The target is a DUF2384 domain-containing protein from the Terrabacteria group.

Target sequence: MADTSILNCGPLVEGLERDLGISIDTIALALAVDRRTVERWRSNQSVPQGKTRERLGELMALRDQLLRTVGPPEQVQEWLRASSRYLGGFTPEEALKAGRIDRVRADLEGLAGGVFL

Starting minibinder sequence: NDEGMTPEERAEVRRELRREIERGIRLAERLIRQFEAAGDEAAAANKRRIKAKLERYLRRLDGPENLEALADRIETLVSMLTSARKTVERRAQ

This is the structural model for those sequences.
Amino acid sequence: MADTSILNCGPLVEGLERDLGISIDTIALALAVDRRTVERWRSNQSVPQGKTRERLGELMALRDQLLRTVGPPEQVQEWLRASSRYLGGFTPEEALKAGRIDRVRADLEGLAGGVFL
Amino acid sequence: NDEGMTPEERAEVRRELRREIERGIRLAERLIRQFEAAGDEAAAANKRRIKAKLERYLRRLDGPENLEALADRIETLVSMLTSARKTVERRAQ
């Protein structure tokens, strides 16, 4: 039987790829790490540490929020590819590639309580 | 905020936002019916939540909030509905 410990990153990386429809390259860009580092996480050969672990957590939180607000994965993926006026005409996926997880989250968070940030 | 807008310009922006919200609500209602008919209860529930948020913004449209920021929030909600519509249209093909 497989042991899926709390620091088993493979399923987390696979979940990001599956639900957000983003590549290993996009994940690497969003987290400001080398593609090979993400590949090692995906194959359970290493785990993120320190600031990088925190950034992965932020990306996972964004995934959860997208699934709650936008809809199921197909709709999330379509939304990530559409240009956004809030993002100055860029797509949310482009914002992720620029390392701006915060900008995508800010868009969604502005909806949560009716408070404009 | 509305600094630099005349009262007439504010009124016109508010009217355009009202029309956009109302179009969004109608789209949400169509999507809800389509997802219910398809048995996709999770998607229908999600679109009901988006509709409720649009209804809340409609009630707040005459309030003190910055119209540009409100427009950004409305557009984001509508974009979620547009993305859902595209997935429904793709499945029908």
């Amino acid at each position: 039987m497989a042991d899926t410990s709390i620091l088993n990153c493979g399923p987390l990386v696979e979940g990001l790829e599956r639900d957000l429809g983003i590549s290993i390259d996009t994940i690497a860009l969003a987290l400001a790490v080398d593609r090979r580092t993400v590949e090692r996480w995906r194959s359970n050969q290493s785990v993120p540490q320190g600031k990088t672990r925190e950034r992965l957590g932020e990306l996972m939180a964004l995934r959860d929020q997208l699934l709650r607000t936008v809809g199921p994965p197909e709709q999330v993926q379509e939304w990530l590819r559409a240009s956004s006026r809030y993002l100055g005409g860029f797509t949310p996926e482009e914002a992720l590639k620029a390392g701006r997880i915060d900008r995508v989250r800010a868009d969604l968070e502005g909806l949560a309580g009716g408070v404009f940030l | 905020n509305d600094e630099g807008m005349t009262p007439e310009e504010r009124a016109e922006v508010r009217r355009e936002l009202r029309r956009e919200i109302e179009r969004g609500i109608r789209l949400a209602e169509r999507l809800i019916r389509q997802f219910e008919a398809a048995g996709d209860e999770a998607a229908a529930a999600n679109k009901r939540r988006i509709k409720a948020k649009l209804e809340r913004y409609l009630r707040r449209l005459d309030g003190p909030e910055n119209l540009e920021a409100l427009a950004d929030r409305i557009e984001t909600l509508v974009s979620m509905l547009t993305s859902a519509r595209k997935t429904v249209e793709r499945r029908a093909q």

All structures and binding outcomes described here are computed predictions, not measurements.

The first variant combines Pro64Val and Ser83Ala, and the prediction points to a large gain in affinity over the starting design. Pro64, in a binder loop, has no lasting contact with the target, whereas valine rests against the target's C-terminal Leu117. On binder helix 3, Ala83 gives up the serine's hydrogen bond to the backbone of target Trp79 but still packs against Glu78 and Trp79. Binder Tyr57, Leu70 and Asp72 also gain packing against target Val115, Leu117 and Arg85, respectively. Better nonpolar contact may explain the gain, though neither change can be credited alone. Both are carried forward.

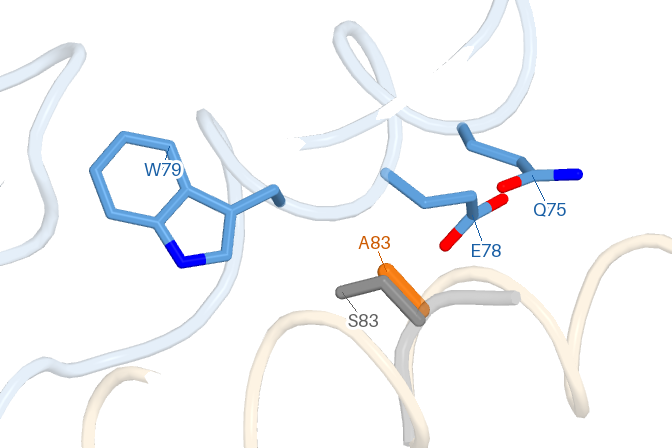
Ser83Ala beside target Gln75, Glu78 and Trp79, with the old side chain in gray, the new one in orange and target residues in blue. In every panel, a dashed line is a polar contact in that particular model; the description keeps to bonds found in a majority of the models.

The modeled complex suggests that Asn46Trp greatly loosens binding relative to the best design so far. Asn46, on binder helix 2, hydrogen-bonds to the backbone of target Arg68 and Thr69. With tryptophan, the binder cannot be placed reliably on the target. The bulky ring probably cannot reproduce the close polar fit of the small amide, and asparagine stays.

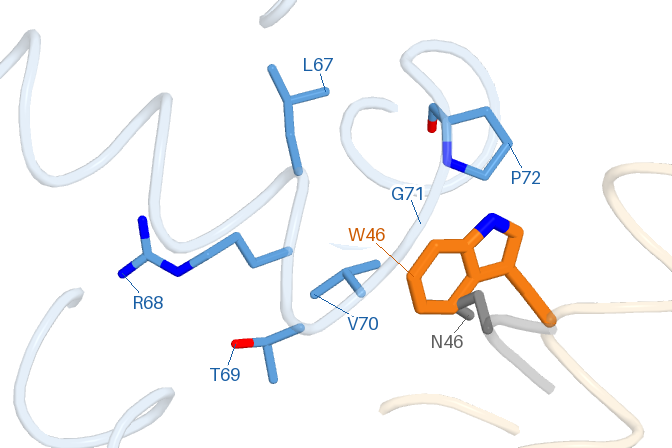
Asn46Trp beside the target segment from Leu67 to Pro72.

In the next variant, Arg73Met and Thr87Asn lower predicted binding sharply. Both lie on binder helix 3. Arg73 hydrogen-bonds to the backbone of target Gly110 and Gly114 and lies against Gly110, Leu111 and Leu117, while Thr87 meets target Glu74 and Gln75. The variant has no dependable binding geometry, so the loss cannot be traced to either site, and both changes are dropped.

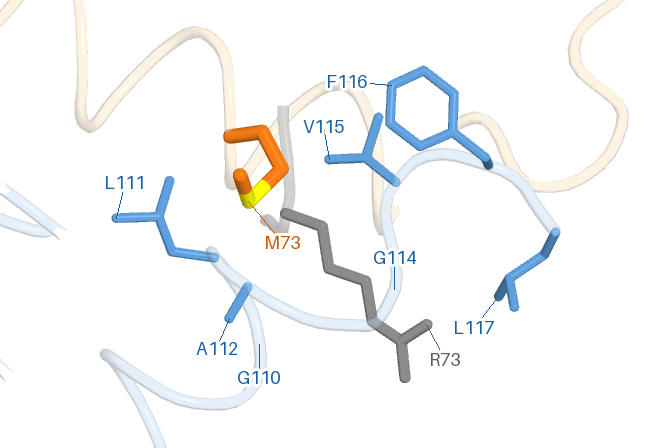
Arg73Met with target Gly110, Leu111, Gly114 and Leu117 among the surrounding residues.

With Phe35Asp and Met80Leu swapped in, the design is predicted to be a much weaker binder. Phe35, on binder helix 1, only grazes target Gln75, whereas Met80, on helix 3, sits against target Thr69, Val70 and Leu111. No trustworthy complex emerges. A charge replacing the aromatic ring could disturb the binder's fold, or branched leucine could fit less well than flexible methionine. Neither is kept.

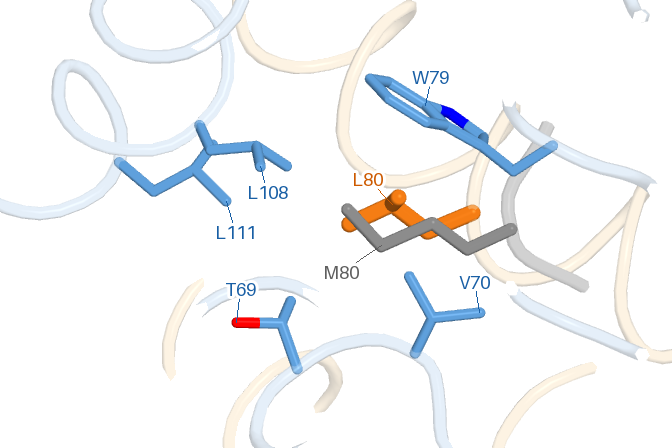
Met80Leu among target Thr69, Val70, Trp79, Leu108 and Leu111.

The net result of pairing Arg60Phe with Met80Leu is much poorer predicted binding. Phe60, on binder helix 2, contacts target Val115 just as arginine does. Leu80 retains target Thr69 and Val70 but exchanges Leu111 for Trp79. Binder Arg73 also loses Leu111, and Asp72 stops packing against target Arg85 and Tyr86. Leucine may alter how helix 3 sits, which would fit both variants containing it, but it is never tested alone. This pair is also discarded.

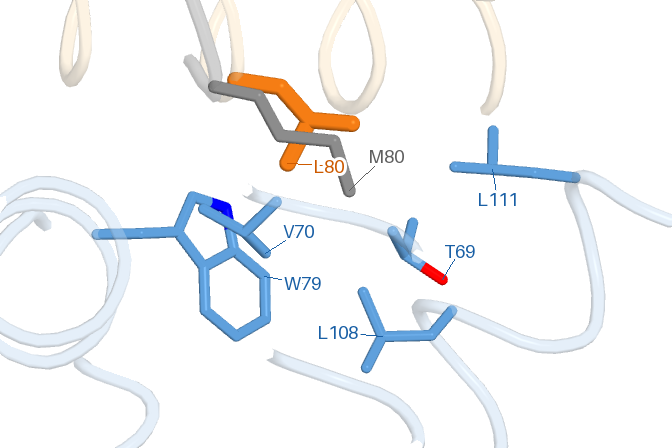
Met80Leu, from the variant with Arg60Phe, beside target Thr69, Val70, Trp79, Leu108 and Leu111.

The expected effect of Arg73Met alone is weaker binding. Methionine still touches target Gly110, but it loses the packing against Leu111 and Leu117, and its side chain cannot donate arginine's hydrogen bonds to the target backbone. Binder Asp72 also loses its packing against target Arg85. A long side chain therefore seems insufficient here without a polar, positively charged tip, and arginine is retained.

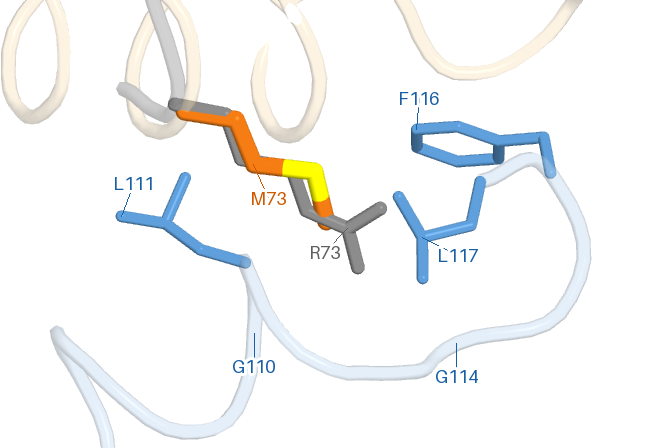
Arg73Met beside target Gly110, Leu111, Gly114, Phe116 and Leu117.

For Arg49Gln, the prediction points to little or no effect on affinity. Either residue at this position on binder helix 2 makes only glancing contact with target Arg68, so the charge appears dispensable. Binder Tyr57 shifts from target Val115 to Leu117 without evident benefit. The best design so far stands.

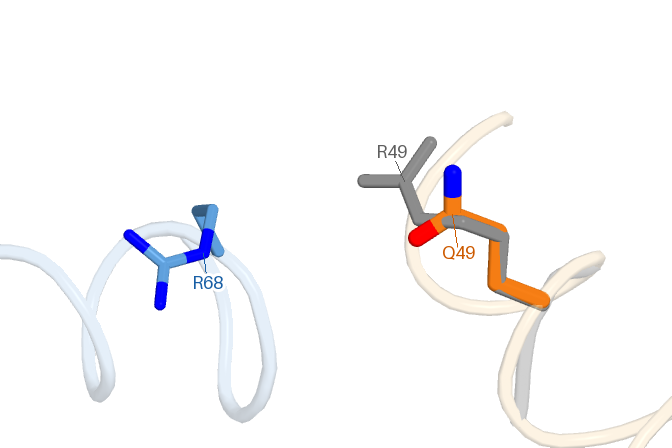
Arg49Gln beside target Arg68.

Modeling suggests that Phe35Asn with Asp72Pro loosens binding considerably. Binder position 35 loses its faint contact with target Gln75. On helix 3, Asp72 forms a salt bridge with target Arg85 and packs against Arg85 and Tyr86, whereas proline keeps only Tyr86. Binder Arg73 also loses target Leu117. Proline removes the charge and may distort the helix, although the loss of Phe35 could contribute as well. Neither change is adopted.

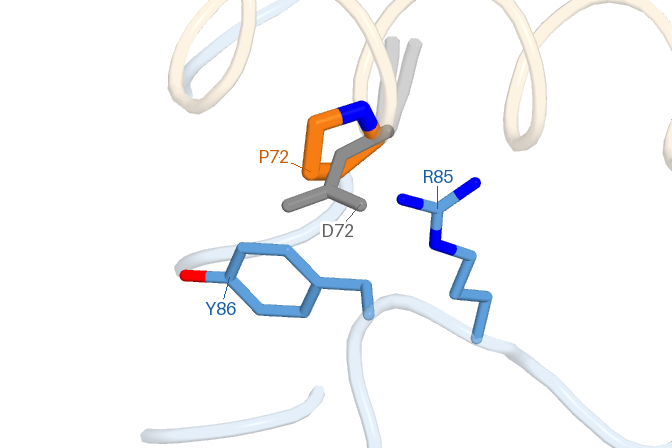
Asp72Pro beside target Arg85 and Tyr86.

Together, Asn66Val and Leu70Pro greatly lower predicted binding. Asn66, in a binder loop, only brushes target Leu117, while Leu70, on helix 3, packs against it. The variant's position on the target is uncertain. Proline lacks the backbone amide hydrogen that a helix uses, so disruption of helix 3 is a plausible but unproven cause. The pair is set aside.

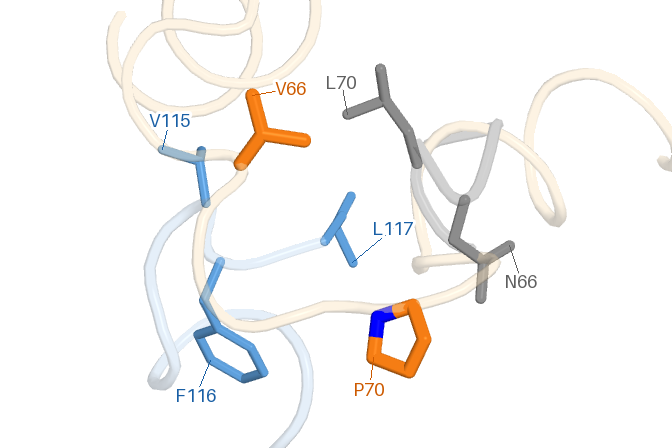
Leu70Pro and Asn66Val laid onto the earlier design's pose, near target Val115, Phe116 and Leu117.

Introducing Ala83Lys and Arg91Gly yields what is expected to be a far weaker binder. Both sit on binder helix 3, where Ala83 fits against target Glu78 and Trp79 and Arg91 scarcely reaches target Glu74. No convincing bound arrangement is found. Lysine may be too large for the alanine's space despite the nearby negative charge, and glycine may destabilize the helix. Both are rejected.

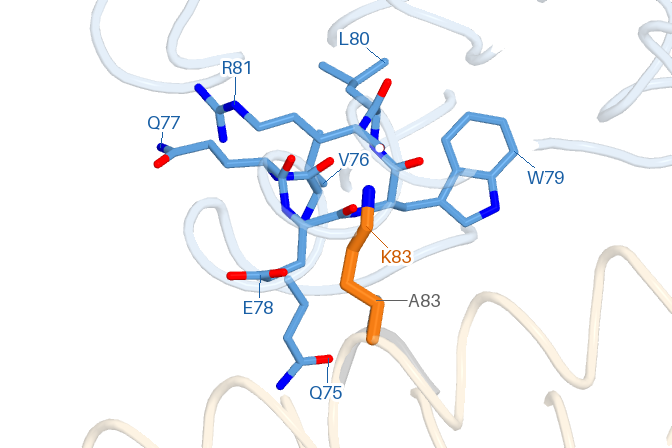
Ala83Lys laid onto the earlier design's pose, beside target residues Gln75 to Arg81.

On balance, Ser79Met with Arg91Asn leaves predicted binding unaffected. On binder helix 3, Ser79 hydrogen-bonds to target Trp79, while methionine instead packs against Trp79, Ala82 and Ser84. Asn91 hydrogen-bonds to target Glu74, which arginine hardly reaches. Binder Glu75 gains contacts with target Ser84 and the backbone of Tyr86, but Asp72 loses its packing against Arg85. These gains and losses may cancel, and the changes are not carried forward.

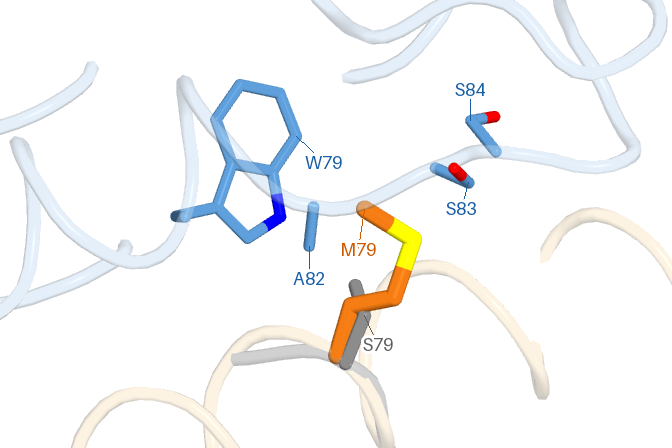
Ser79Met beside target Trp79, Ala82, Ser83 and Ser84.

Glu65Asp is expected to make binding neither stronger nor weaker. Glu65, in a binder loop, has marginal contact with target Leu117, and the shorter aspartate has no persistent contact. The charge is conserved and little is given up, which probably explains the result. Glutamate remains.

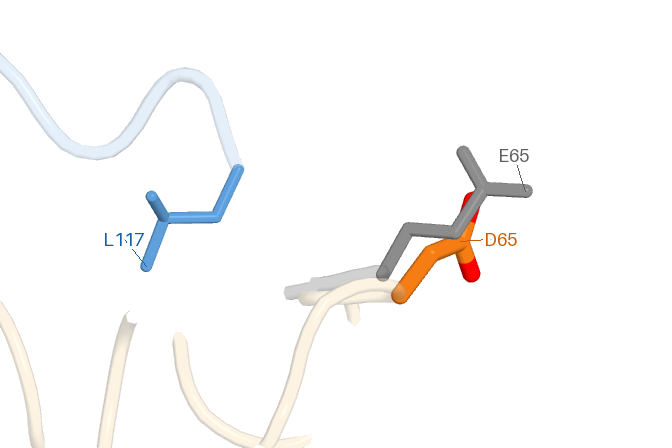
Glu65Asp near target Leu117.

The prediction for Arg49Glu with Arg73Lys indicates essentially unchanged affinity. Binder position 49 still only skims target Arg68, even with its charge reversed. Lys73 keeps target Leu111 but trades arginine's other contacts for a hydrogen bond to the backbone of Glu109 and packing against Phe116. Binder Arg56 and Tyr57 gain hydrogen bonds to the backbone of target Ala112 and Gly110, respectively, as Tyr57 leaves Val115. Unlike methionine, lysine remains a positively charged donor, which may be why it is tolerated in this pair. Neither change is taken up.

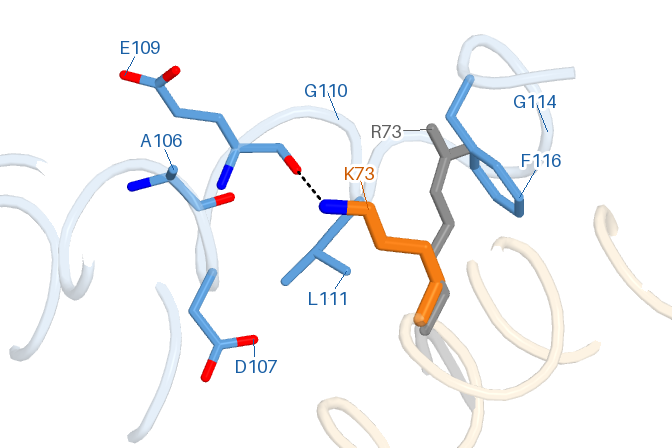
Arg73Lys with nearby target residues, including Glu109, Gly110, Leu111 and Phe116.

The modeled complex suggests that Ala43Thr tightens binding relative to the best design so far. At this position on binder helix 2, alanine and threonine both rest against target Pro72. The larger threonine may fit the proline ring more closely, but the contacts alone do not explain the gain. Ala43Thr is carried forward with Pro64Val and Ser83Ala.

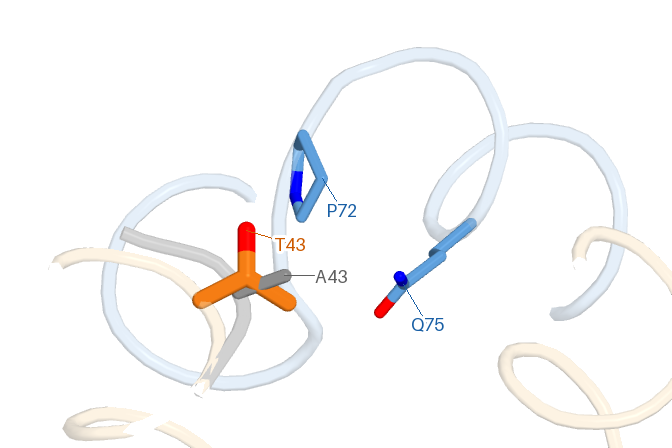
Ala43Thr beside target Pro72 and Gln75.

On this new background, Leu70Phe and Arg90Asp lower predicted binding steeply. Both are on binder helix 3. Leu70 now has no consistent target contact, whereas Arg90 forms salt bridges with target Glu74 and Glu78. The variant settles into no clear binding mode. Aspartate would put a negative charge beside those glutamates, making repulsion a reasonable explanation, though the bulk of Phe70 may also matter. Both changes are dropped.

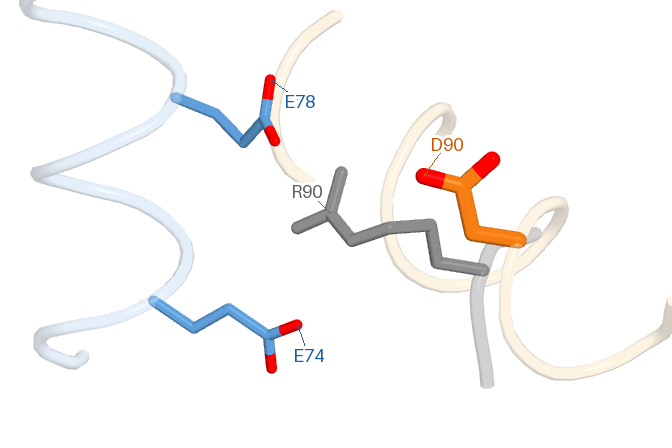
Arg90Asp laid onto the earlier design's pose, beside target Glu74 and Glu78.

With Thr87Arg in place, the design becomes a much weaker binder in the prediction. Thr87, on binder helix 3, lies against target Glu74 and Gln75, and with arginine the complex is no longer modeled reliably. Although a positive charge might seem to suit Glu74, the long side chain probably lacks room against this target helix. Threonine is kept.

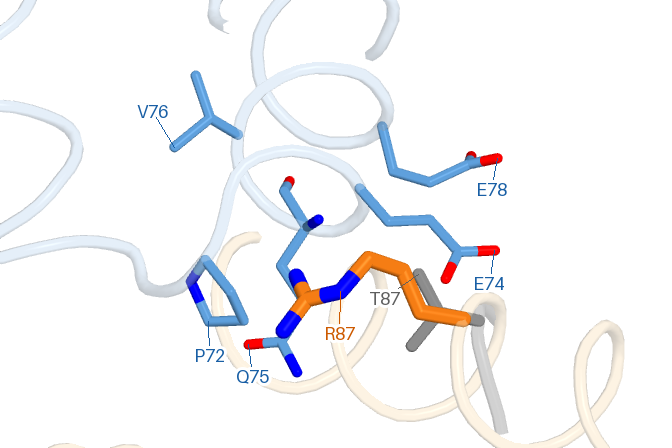
Thr87Arg laid onto the earlier design's pose, near target Pro72, Glu74, Gln75, Val76 and Glu78.

The computed outcome of Arg10Lys is that binding is unaffected. Neither side chain at this position on binder helix 1 engages the target in a sustained way, and the positive charge is preserved. The change is not retained.

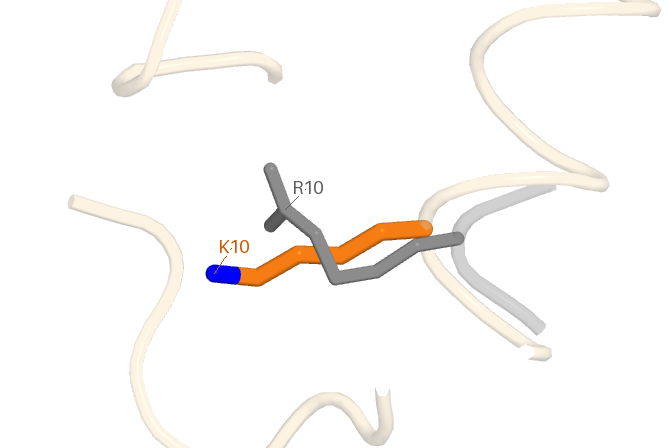
Arg10Lys, with no target residue close enough to be drawn.

The expected effect of Arg56Leu is that binding stays about the same. Arg56, on binder helix 2, makes only slight contact with target Val115, and leucine forms no stable contact in its place. The position appears peripheral, and arginine stays.

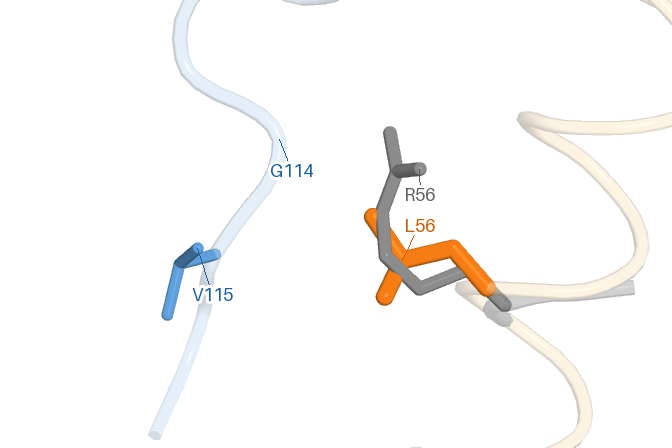
Arg56Leu near target Gly114 and Val115.

The best design overall carries Ala43Thr, Pro64Val and Ser83Ala. It is predicted to bind far better than the starting design, and its interface is modeled with confidence.

Final minibinder sequence: NDEGMTPEERAEVRRELRREIERGIRLAERLIRQFEAAGDEATAANKRRIKAKLERYLRRLDGVENLEALADRIETLVSMLTAARKTVERRAQ

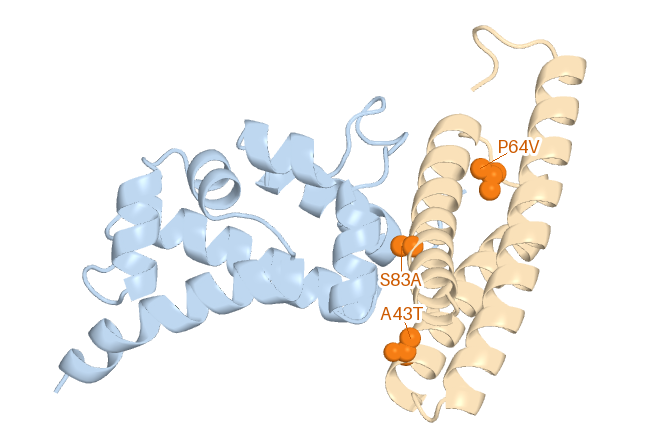
The whole final complex, with the target in pale blue, the binder in pale orange and the side chains that differ from the start as orange spheres.

Against this target, the predictions favor an interface carried mainly by binder helix 3. At its center, Thr76, Leu77 and Met80 cover target Leu111, with the flexible methionine also reaching Thr69 and Val70, and Thr76 hydrogen-bonding to Asp107. Compact residues, Ala83 and Thr87, suit the target helix from Glu74 to Trp79. Charged binder residues flank this center: Asp72 beside target Arg85, a positive hydrogen-bond donor at position 73 for the backbone around target Gly110, and Arg90 for target Glu74 and Glu78.

On binder helix 2, the predictions favor threonine at position 43 against target Pro72 and a small amide at position 46 for the backbone of Arg68 and Thr69, while Lys47 hydrogen-bonds to target Val70 and Gln75. Valine at loop position 64 is favored jointly with Ala83, although its contact with target Leu117 does not persist in the final model. Binder positions 10, 49, 56 and 65 tolerate the changes tried, as does the pairing of Met79 with Asn91.

The clearest things to avoid, each from a single change, are tryptophan at binder position 46, methionine at 73 and arginine at 87. With less certainty, because the changes come in pairs, the predictions also disfavor proline in helix 3, leucine at 80, lysine at 83, a negative charge at 90 and small polar replacements for Phe35.